Scientist: The target is a KTSC domain-containing protein from Cytophagales: MAKFKRNHTESSLITSTAYDPFSQVLEIVFCRGGIYEYANVSEQEFKNMQNAKSVGLYFNGNIRNKKKELYRKVRD

The starting antibody Fv, numbered sequentially along each chain, is: VH: QVQLVQSGAEVKKPGASVKVSCKAFGYTSTYHHIHWVRQAPGQGLEWVGWIYPGDGDTRYAQKFQGRVTMTRDTSISTAYMELSRLRSDDTAVYYCARMGDLRRLILDSWGQGTMVTVSS VL: DIQMTQSPSSVSASVGDRVTIACQASQYINNFLNWYQQRPGKAPQLLIYKASSLYSGVPSRFSGSGSGTDFTLTINSLQPEDFATYYCQQSNSMPLTFGGGTKLEIK

The predicted pose of the binder on its target:
């Protein structure tokens, strides 16, 4: 499956995101380094994150910390 | 090739603890979750929890909260599951399994299993 | 937690038969449903992932179907080596949960 468009952000936490609606995987490139995948992220959750006042706060509050879904580091 | 090798069978008395190891070969152990799944004799598969060796994060099934601890030693690519306050209904084969890529969310490699027998 | 109900619990069939095993989820799981085969004394082995995708090396007589809450594993033309127990497992959300298993006995 082709990787979806990378979205660059104005965030102190997140450099960019990419989302695959078919697998429901969210990819995050962190400003401090590292690329991570987060599983079971709905398309609506991704859209809400993209439209949030702060992408970083939304991600931390609604995806990373609240759902505690599967994630893994893909590369440094 | 990907391989998971578990520690040998254990016989324990009620109230004791057991620690089962799972050594990973053929891949970078810090990039994949290790899930623990048990199977009591003649019964089905029951998820115990997972550990992510990359940072040591864990999640346990509610049934095991307070009795299970999962740890890892990244220097030897080994994950551990310790179950305390054992009782006879903890008698089971305990499997470790690797989760592959998150797009498929499959347990794509399983250890051989470790029989834990709890008897008085 | 998502409960997986598997039926039947056991089935007897002859070589060459078509066997169908059902799995029902207690809530919507899209297509995040896997099927495993377990032979006596062995670890489970993956057959089907994402409801209908055949895992590498699995014979084409195995097929999976369904989405949402109702799923089916079908074995077309049962072979002697298919004597085993079959488990469905959802991966839509944690905790991962398994069906109770279906033991397939060959007459």
């Amino acid at each position: 499956m082709a990787k979806f468009k990378r979205n660059h952000t104005e965030s102190s936490l997140i450099t960019s995101t990419a989302y695959d609606p078919f697998s429901q995987v969210l990819e995050i490139v962190f400003c401090r380094g590292g690329i991570y995948e987060y599983a079971n992220v709905s398309e609506q959750e991704f859209k809400n994150m993209q439209n949030a006042k702060s992408v970083g706060l939304y991600f931390n509050g609604n995806i990373r910390n609240k759902k505690k879904e599967l994630y893994r580091k893909v590369r440094d | 090739q990907v391989q998971l090798v578990q520690s040998g069978a254990e016989v324990k008395k009620p109230g004791a603890s057991v620690k089962v190891s799972c050594k990973a070969f053929g891949y970078t152990s810090t990039y994949h979750h290790i899930h623990w799944v048990r199977q009591a004799p003649g019964q089905g598969l029951e998820w115990v929890g997972w550990i992510y060796p990359g940072d040591g994060d864990t999640r346990y099934a509610q049934k095991f909260q307070g009795r299970v601890t999962m740890t890892r030693d990244t220097s030897i690519s080994t994950a551990y599951m310790e179950l305390s306050r054992l009782r006879s209904d903890d008698t089971a084969v305990y499997y470790c399994a690797r989760m592959g890529d998150l797009r498929r969310l499959i347990l794509d490699s399983w250890g051989q299993g470790t029989m834990v027998t709890v008897s008085s | 937690d998502i409960q997986m109900t598997q039926s039947p619990s056991s089935v007897s069939a002859s070589v060459g038969d078509r066997v169908t095993i059902a799995c029902q989820a207690s809530q919507y799981i899209n297509n995040f449903l896997n099927w495993y085969q377990q032979r006596p004394g062995k670890a489970p082995q993956l057959l089907i992932y994402k409801a209908s995708s055949l895992y590498s090396g699995v014979p084409s007589r195995f097929s999976g179907s369904g989405s949402g809450t109702d799923f089916t594993l079908t074995i077309n033309s049962l072979q002697p080596e298919d004597f085993a127990t079959y488990y469905c497992q959802q991966s839509n959300s944690m905790p991962l949960t398994f069906g109770g298993g279906t033991k397939l006995e060959i007459k």

Colleague: All structures and effects of edits here are inferred from computed predictions, not measured.

Scientist: What happens with heavy histidine 33 to asparagine and light asparagine 92 to tyrosine?

Colleague: Predicted affinity falls, so the start remains the running best. Heavy His33 originally touches target Leu70 and hydrogen-bonds to Tyr71's backbone, while light Asn92's backbone bonds to target Asn40. The variant cannot be placed reliably, leaving its contacts unknown.

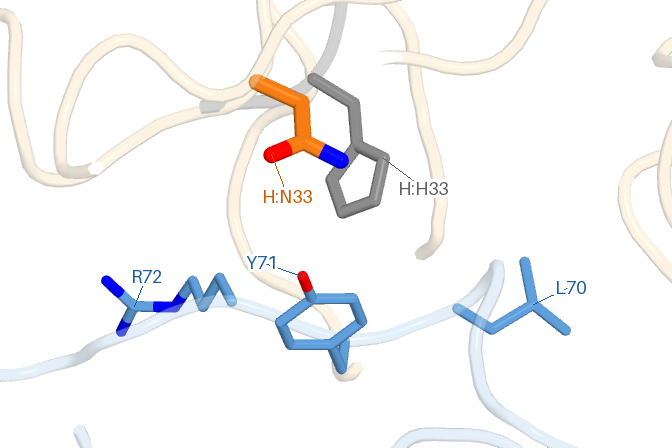
Heavy histidine 33 to asparagine, old side chain gray and new orange, with target Leu70 and Tyr71 in blue. Here and below, any dashes link polar atoms that lie close in one sampled model; the text goes by what most predictions agree on, which may be fewer bonds.

Scientist: And heavy tyrosine 31 to histidine with light phenylalanine 32 to tyrosine?

Colleague: This is a better predicted binder and becomes the running best. Heavy His31 keeps the contacts with target Arg72 and Lys73 and adds a hydrogen bond to Asp76. Light Tyr32 bonds to target Gln24, which phenylalanine only grazed. Either new bond could contribute.

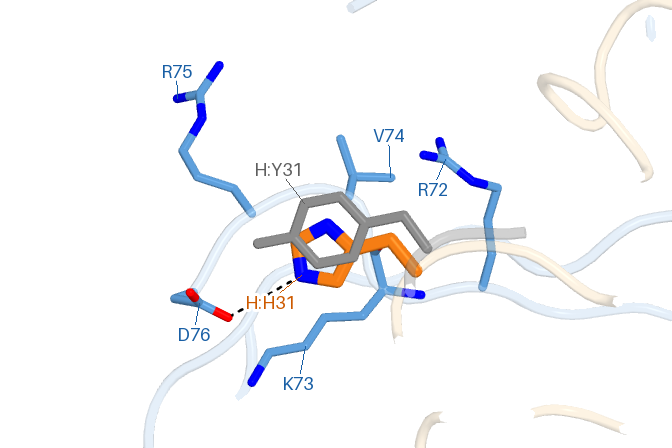
Heavy tyrosine 31 to histidine, with target Arg72, Lys73 and Asp76.

Scientist: What about heavy histidine 31 to asparagine, histidine 33 to tyrosine and leucine 107 to phenylalanine?

Colleague: Predicted affinity falls sharply, and no dependable structure emerges. Both histidines hydrogen-bond to the target, whereas heavy Leu107 has no stable contact, so the histidine replacements are the likelier causes.

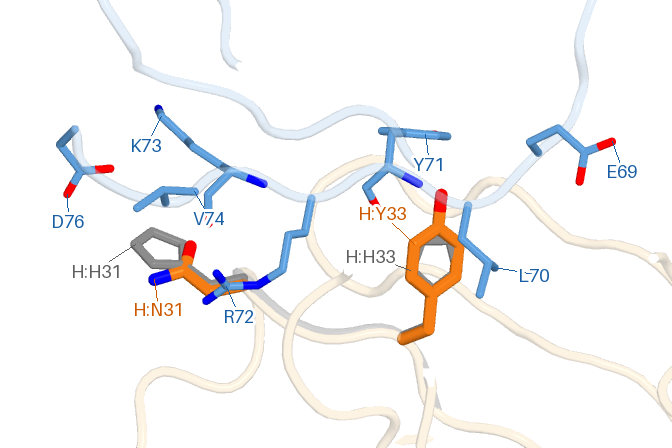
Heavy histidine 31 to asparagine and histidine 33 to tyrosine, overlaid on the earlier pose near target Tyr71 and Arg72.

Scientist: Heavy arginine 59 to tryptophan and leucine 102 to isoleucine?

Colleague: The modelled interaction gets much weaker, with uncertain geometry. Heavy Arg59 bonds to target Lys68's backbone, and heavy Leu102 nestles among target Glu37, Ala39, Leu70, Tyr71 and Arg72. Isoleucine's earlier branching may fit badly, or tryptophan may be too bulky.

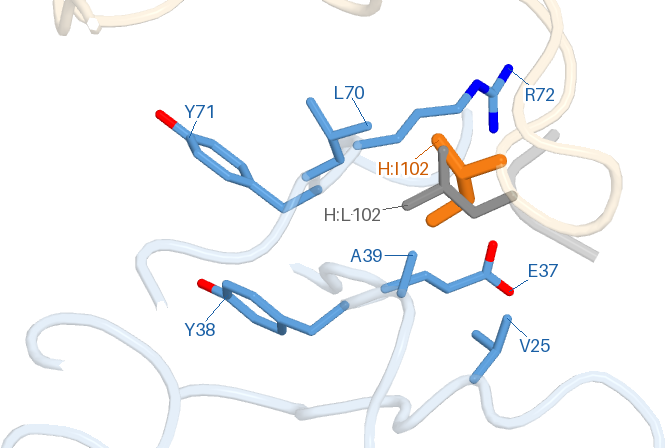
Heavy leucine 102 to isoleucine, with target Glu37, Ala39 and Leu70.

Scientist: Light tyrosine 32 to phenylalanine and serine 91 to threonine?

Colleague: The pair is predicted to be neutral and is not kept. Light Phe32 trades the hydrogen bond for packing against target Ser23 and Gln24. Light Thr91 brushes target Asn40, where serine had no steady contact.

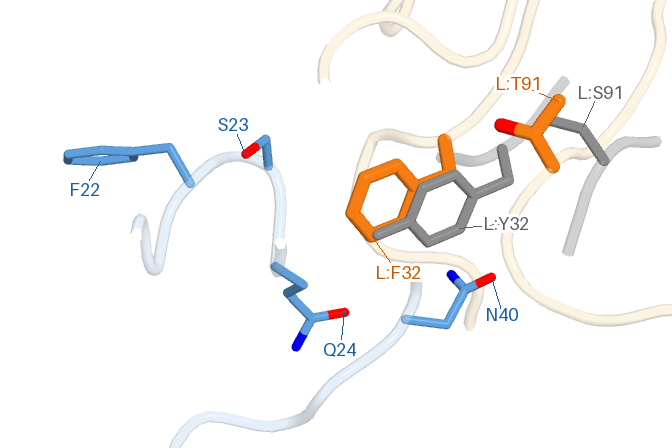
Light tyrosine 32 to phenylalanine and serine 91 to threonine, with target Gln24 and Asn40.

Scientist: How about heavy arginine 59 to alanine, with light tyrosine 32 to phenylalanine and asparagine 92 to glycine?

Colleague: Predicted affinity rises, making this the running best. Heavy Ala59 gives up the bond to target Lys68, light Phe32 lies against target Ser23 and Gln24, and light Gly92 retains the backbone bond to target Asn40. Elsewhere, heavy His35 reaches target Leu70, and light Met94 gains packing and a backbone bond with target Glu69. Smaller side chains may let the loops settle closer.

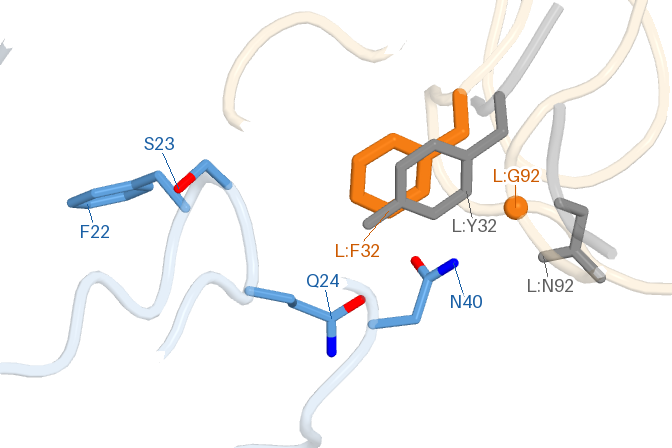
Light tyrosine 32 to phenylalanine and asparagine 92 to glycine, with target Gln24 and Asn40.

Scientist: Heavy histidine 31 to glutamate, threonine 58 to tryptophan and leucine 102 to lysine?

Colleague: These are predicted to be strongly deleterious, and the new contacts are unresolved. Glutamate might repel target Asp76, histidine's partner, and lysine would put a charge in leucine's snug site. Tryptophan could disturb heavy Thr58's backbone bond to target Lys68.

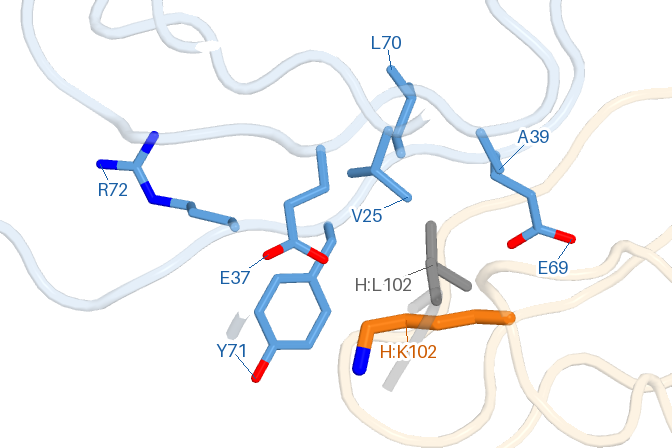
Heavy leucine 102 to lysine, with target Ala39, Leu70 and Arg72.

Scientist: Light phenylalanine 32 to asparagine, glycine 92 to glutamine and methionine 94 to threonine?

Colleague: That design is a poorer predicted binder. Light Gln92 preserves the backbone bond to target Asn40, but light Asn32 leaves target Ser23 and Gln24. Light Thr94 only skims target Glu69, whereas the longer methionine covered both Glu69 and Leu70. Lost packing is a plausible cause.

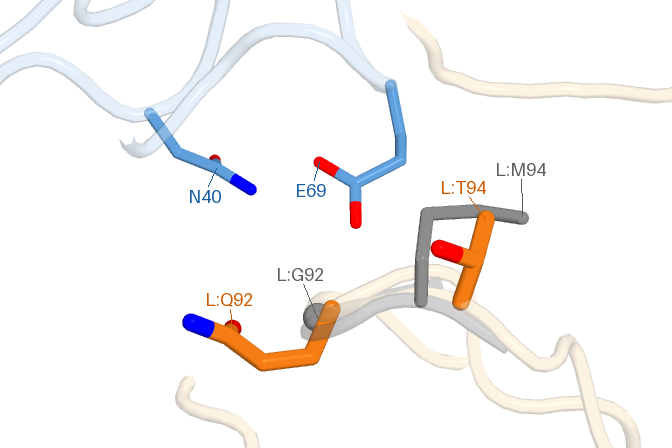
Light methionine 94 to threonine and glycine 92 to glutamine near target Asn40 and Glu69, with the old binder overlaid on the new pose.

Scientist: Heavy tyrosine 52 to phenylalanine and arginine 103 to tyrosine?

Colleague: They are expected to reduce affinity greatly. No trustworthy pose results, but phenylalanine lacks the hydroxyl that heavy Tyr52 offers target Lys73's backbone, and tyrosine cannot replace heavy Arg103's salt bridges to target Asp20 and Glu37.

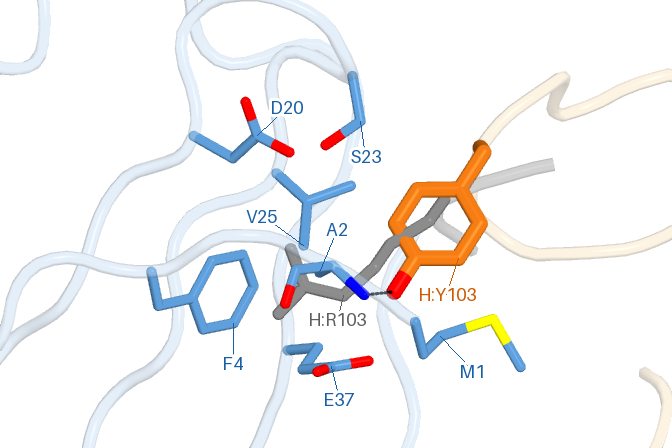
Heavy arginine 103 to tyrosine, with target Asp20, Val25 and Glu37.

Scientist: What of heavy tyrosine 52 to glutamine and leucine 102 to serine, with light phenylalanine 32 to methionine?

Colleague: Predicted affinity drops steeply, and the binder's placement is unclear. The edits remove the ring lying against target Tyr71 and Arg72, the central leucine, and the ring beside target Gln24, so packing probably suffers.

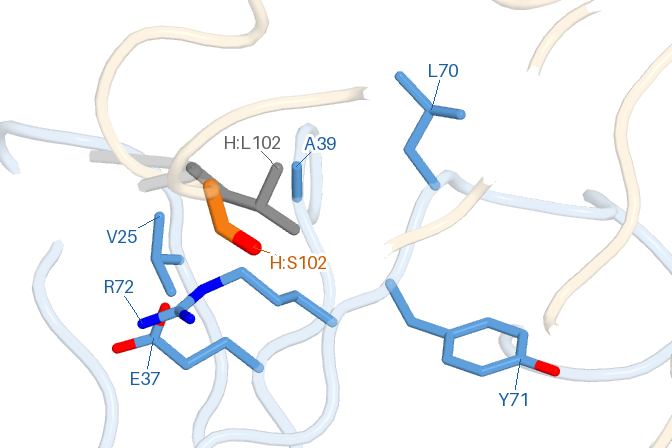
Heavy leucine 102 to serine, with target Ala39, Leu70 and Tyr71.

Scientist: Heavy tryptophan 50 to tyrosine and aspartate 57 to glutamate, plus light lysine 50 to alanine?

Colleague: The modelled interaction gets weaker. Heavy Tyr50 still meets target Leu70, but heavy Glu57 loses aspartate's salt bridge to target Lys68, suggesting that length matters alongside charge. Light Ala50 sheds only faint contacts, although light Gly92's bond to target Asn40 also disappears.

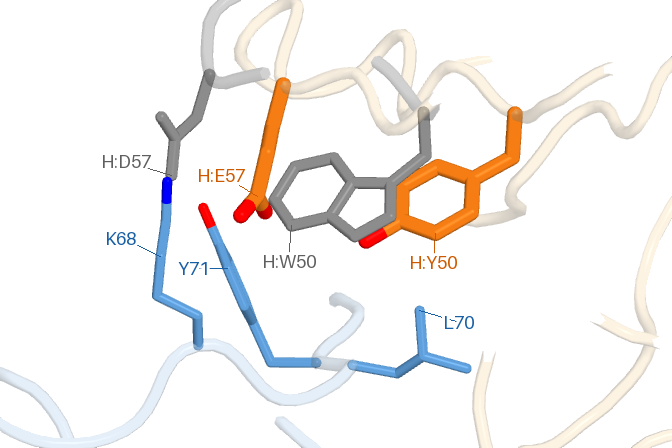
Heavy aspartate 57 to glutamate and tryptophan 50 to tyrosine, with target Lys68, Leu70 and Tyr71.

Scientist: Heavy histidine 31 to lysine and light phenylalanine 32 to methionine?

Colleague: This is a far poorer predicted binder. Histidine's hydrogen bonds to target Arg72, Lys73 and Asp76 give way to glancing contacts, and light Met32 loses the packing on target Ser23 and Gln24. Flexible chains seem poor substitutes for these rings.

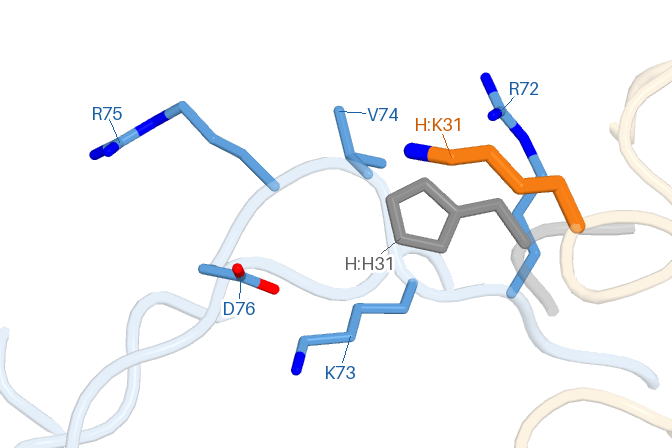
Heavy histidine 31 to lysine, with target Arg72, Lys73 and Asp76.

Scientist: Heavy arginine 103 to leucine, with light lysine 50 to isoleucine and methionine 94 to phenylalanine?

Colleague: Predicted affinity falls a long way, without a reliable structure to inspect. Leucine cannot form arginine's salt bridges, and a rigid ring may not fit target Glu69 and Leu70 as methionine does. Light Lys50 has little contact to lose.

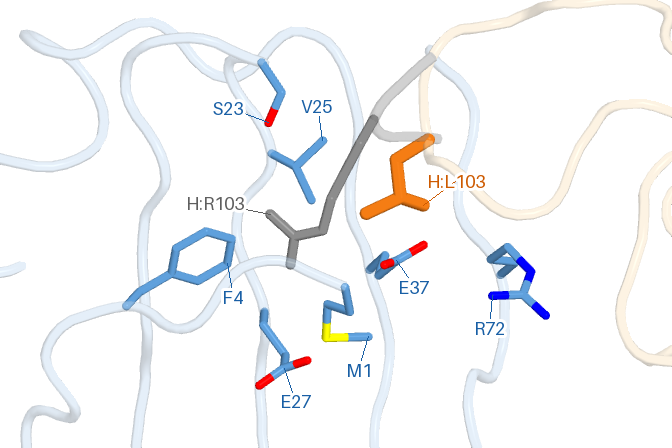
Heavy arginine 103 to leucine, overlaid on the earlier pose near target Val25 and Glu37.

Scientist: Heavy aspartate 101 to isoleucine and light lysine 50 to glutamine?

Colleague: The pair is predicted to be highly deleterious, with no settled pose. Heavy Asp101 only grazes target Arg72, as light Lys50 does target Phe22 and Ser23, so the contacts don't explain this.

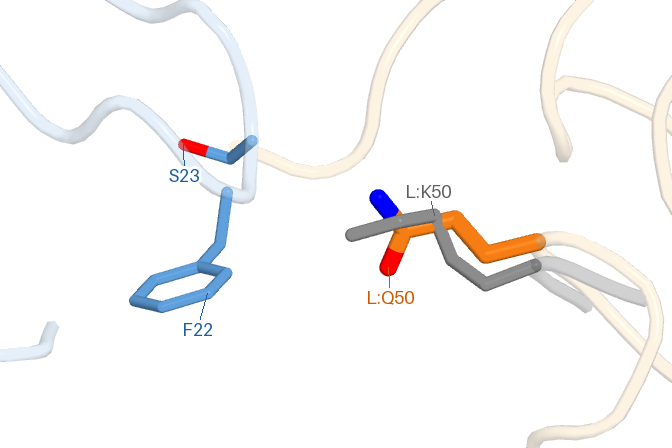
Light lysine 50 to glutamine, overlaid on the earlier pose near target Phe22 and Ser23.

Scientist: Heavy histidine 35 to isoleucine and light serine 91 to threonine?

Colleague: Together they are expected to enhance affinity, and both enter the running best. Light Thr91 turns a marginal touch on target Asn40 into a backbone hydrogen bond. Heavy Ile35 loses histidine's contact with target Leu70, while heavy Ala59 now meets target Lys68. The threonine also appeared in a neutral design, so it cannot take sole credit.

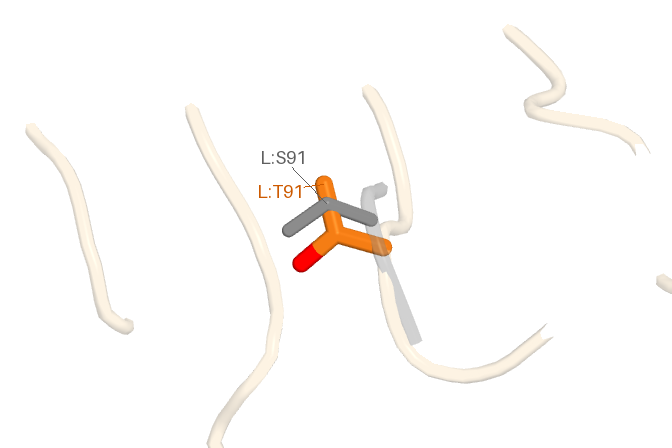
Light serine 91 to threonine, with no target residue near enough to draw.

Scientist: Heavy histidine 32 to glutamate and leucine 102 to methionine, with light phenylalanine 32 to glutamate?

Colleague: The modelled interaction becomes far weaker. Heavy Met102 keeps most of leucine's contacts, but heavy positions 31 and 32 both lose their bonds to target Arg72, and light Glu32 scarcely reaches target Gln24. That points tentatively to the glutamates.

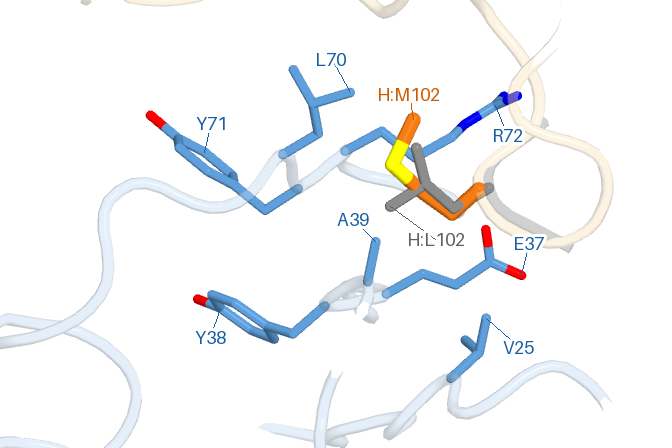
Heavy leucine 102 to methionine, with target Glu37, Leu70 and Arg72.

Scientist: Heavy histidine 31 to lysine and leucine 105 to serine, with light phenylalanine 32 to glutamine?

Colleague: Predicted affinity falls sharply. Heavy Lys31 retains only the backbone bond to target Arg72, and heavy Ser105 loses leucine's contact with target Ala39. Light Gln32 swaps packing on target Gln24 for a bond to Ser23's backbone, apparently too little compensation.

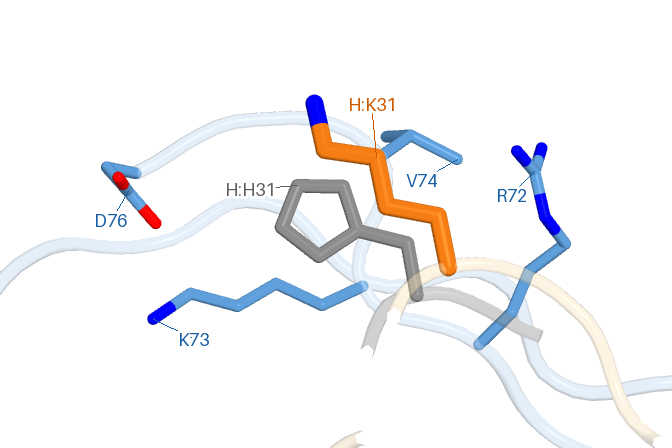
Heavy histidine 31 to lysine, beside target Arg72, Lys73 and Asp76.

Scientist: Which design is best overall?

Colleague: The one carrying heavy His31, Ile35 and Ala59 with light Thr91 and Gly92. It is a far better predicted binder than the start, with a moderately confident interface: VH: QVQLVQSGAEVKKPGASVKVSCKAFGYTSTHHHIIWVRQAPGQGLEWVGWIYPGDGDTAYAQKFQGRVTMTRDTSISTAYMELSRLRSDDTAVYYCARMGDLRRLILDSWGQGTMVTVSS VL: DIQMTQSPSSVSASVGDRVTIACQASQYINNFLNWYQQRPGKAPQLLIYKASSLYSGVPSRFSGSGSGTDFTLTINSLQPEDFATYYCQQTGSMPLTFGGGTKLEIK

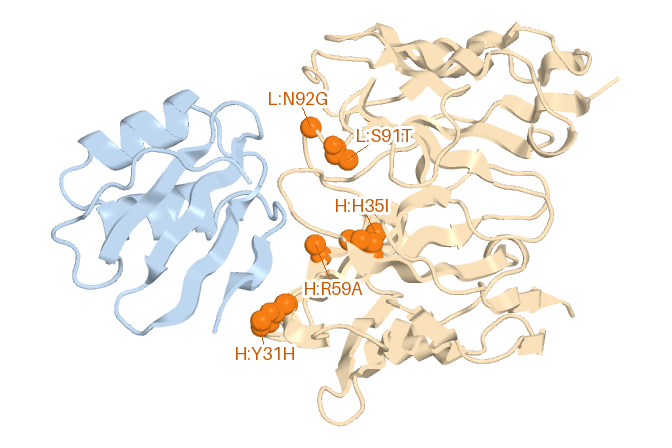
The final complex, target pale blue and binder pale orange, with side chains that differ from the start as orange spheres.

Scientist: So what does this target want?

Colleague: The predictions favor hydrophobic and aromatic packing around target Leu70 and Tyr71, supplied by heavy His33, Trp50, Tyr52, Met99 and Leu102. Around that core, they favor heavy His31 and His32 hydrogen-bonding along target Arg72 to Asp76, positive heavy Arg103 facing target Asp20 and Glu37, and short, acidic heavy Asp57 facing target Lys68. On the light chain, they favor an aromatic ring at 32, methionine at 94, and small residues at 91 and 92 offering backbone to target Asn40.

Because the edits come in groups, these preferences are inferences. Still, the predictions argue against lysine at heavy 31, polar residues at heavy 102, removing the charge at heavy 103, and assuming that a residue with little contact is free to change.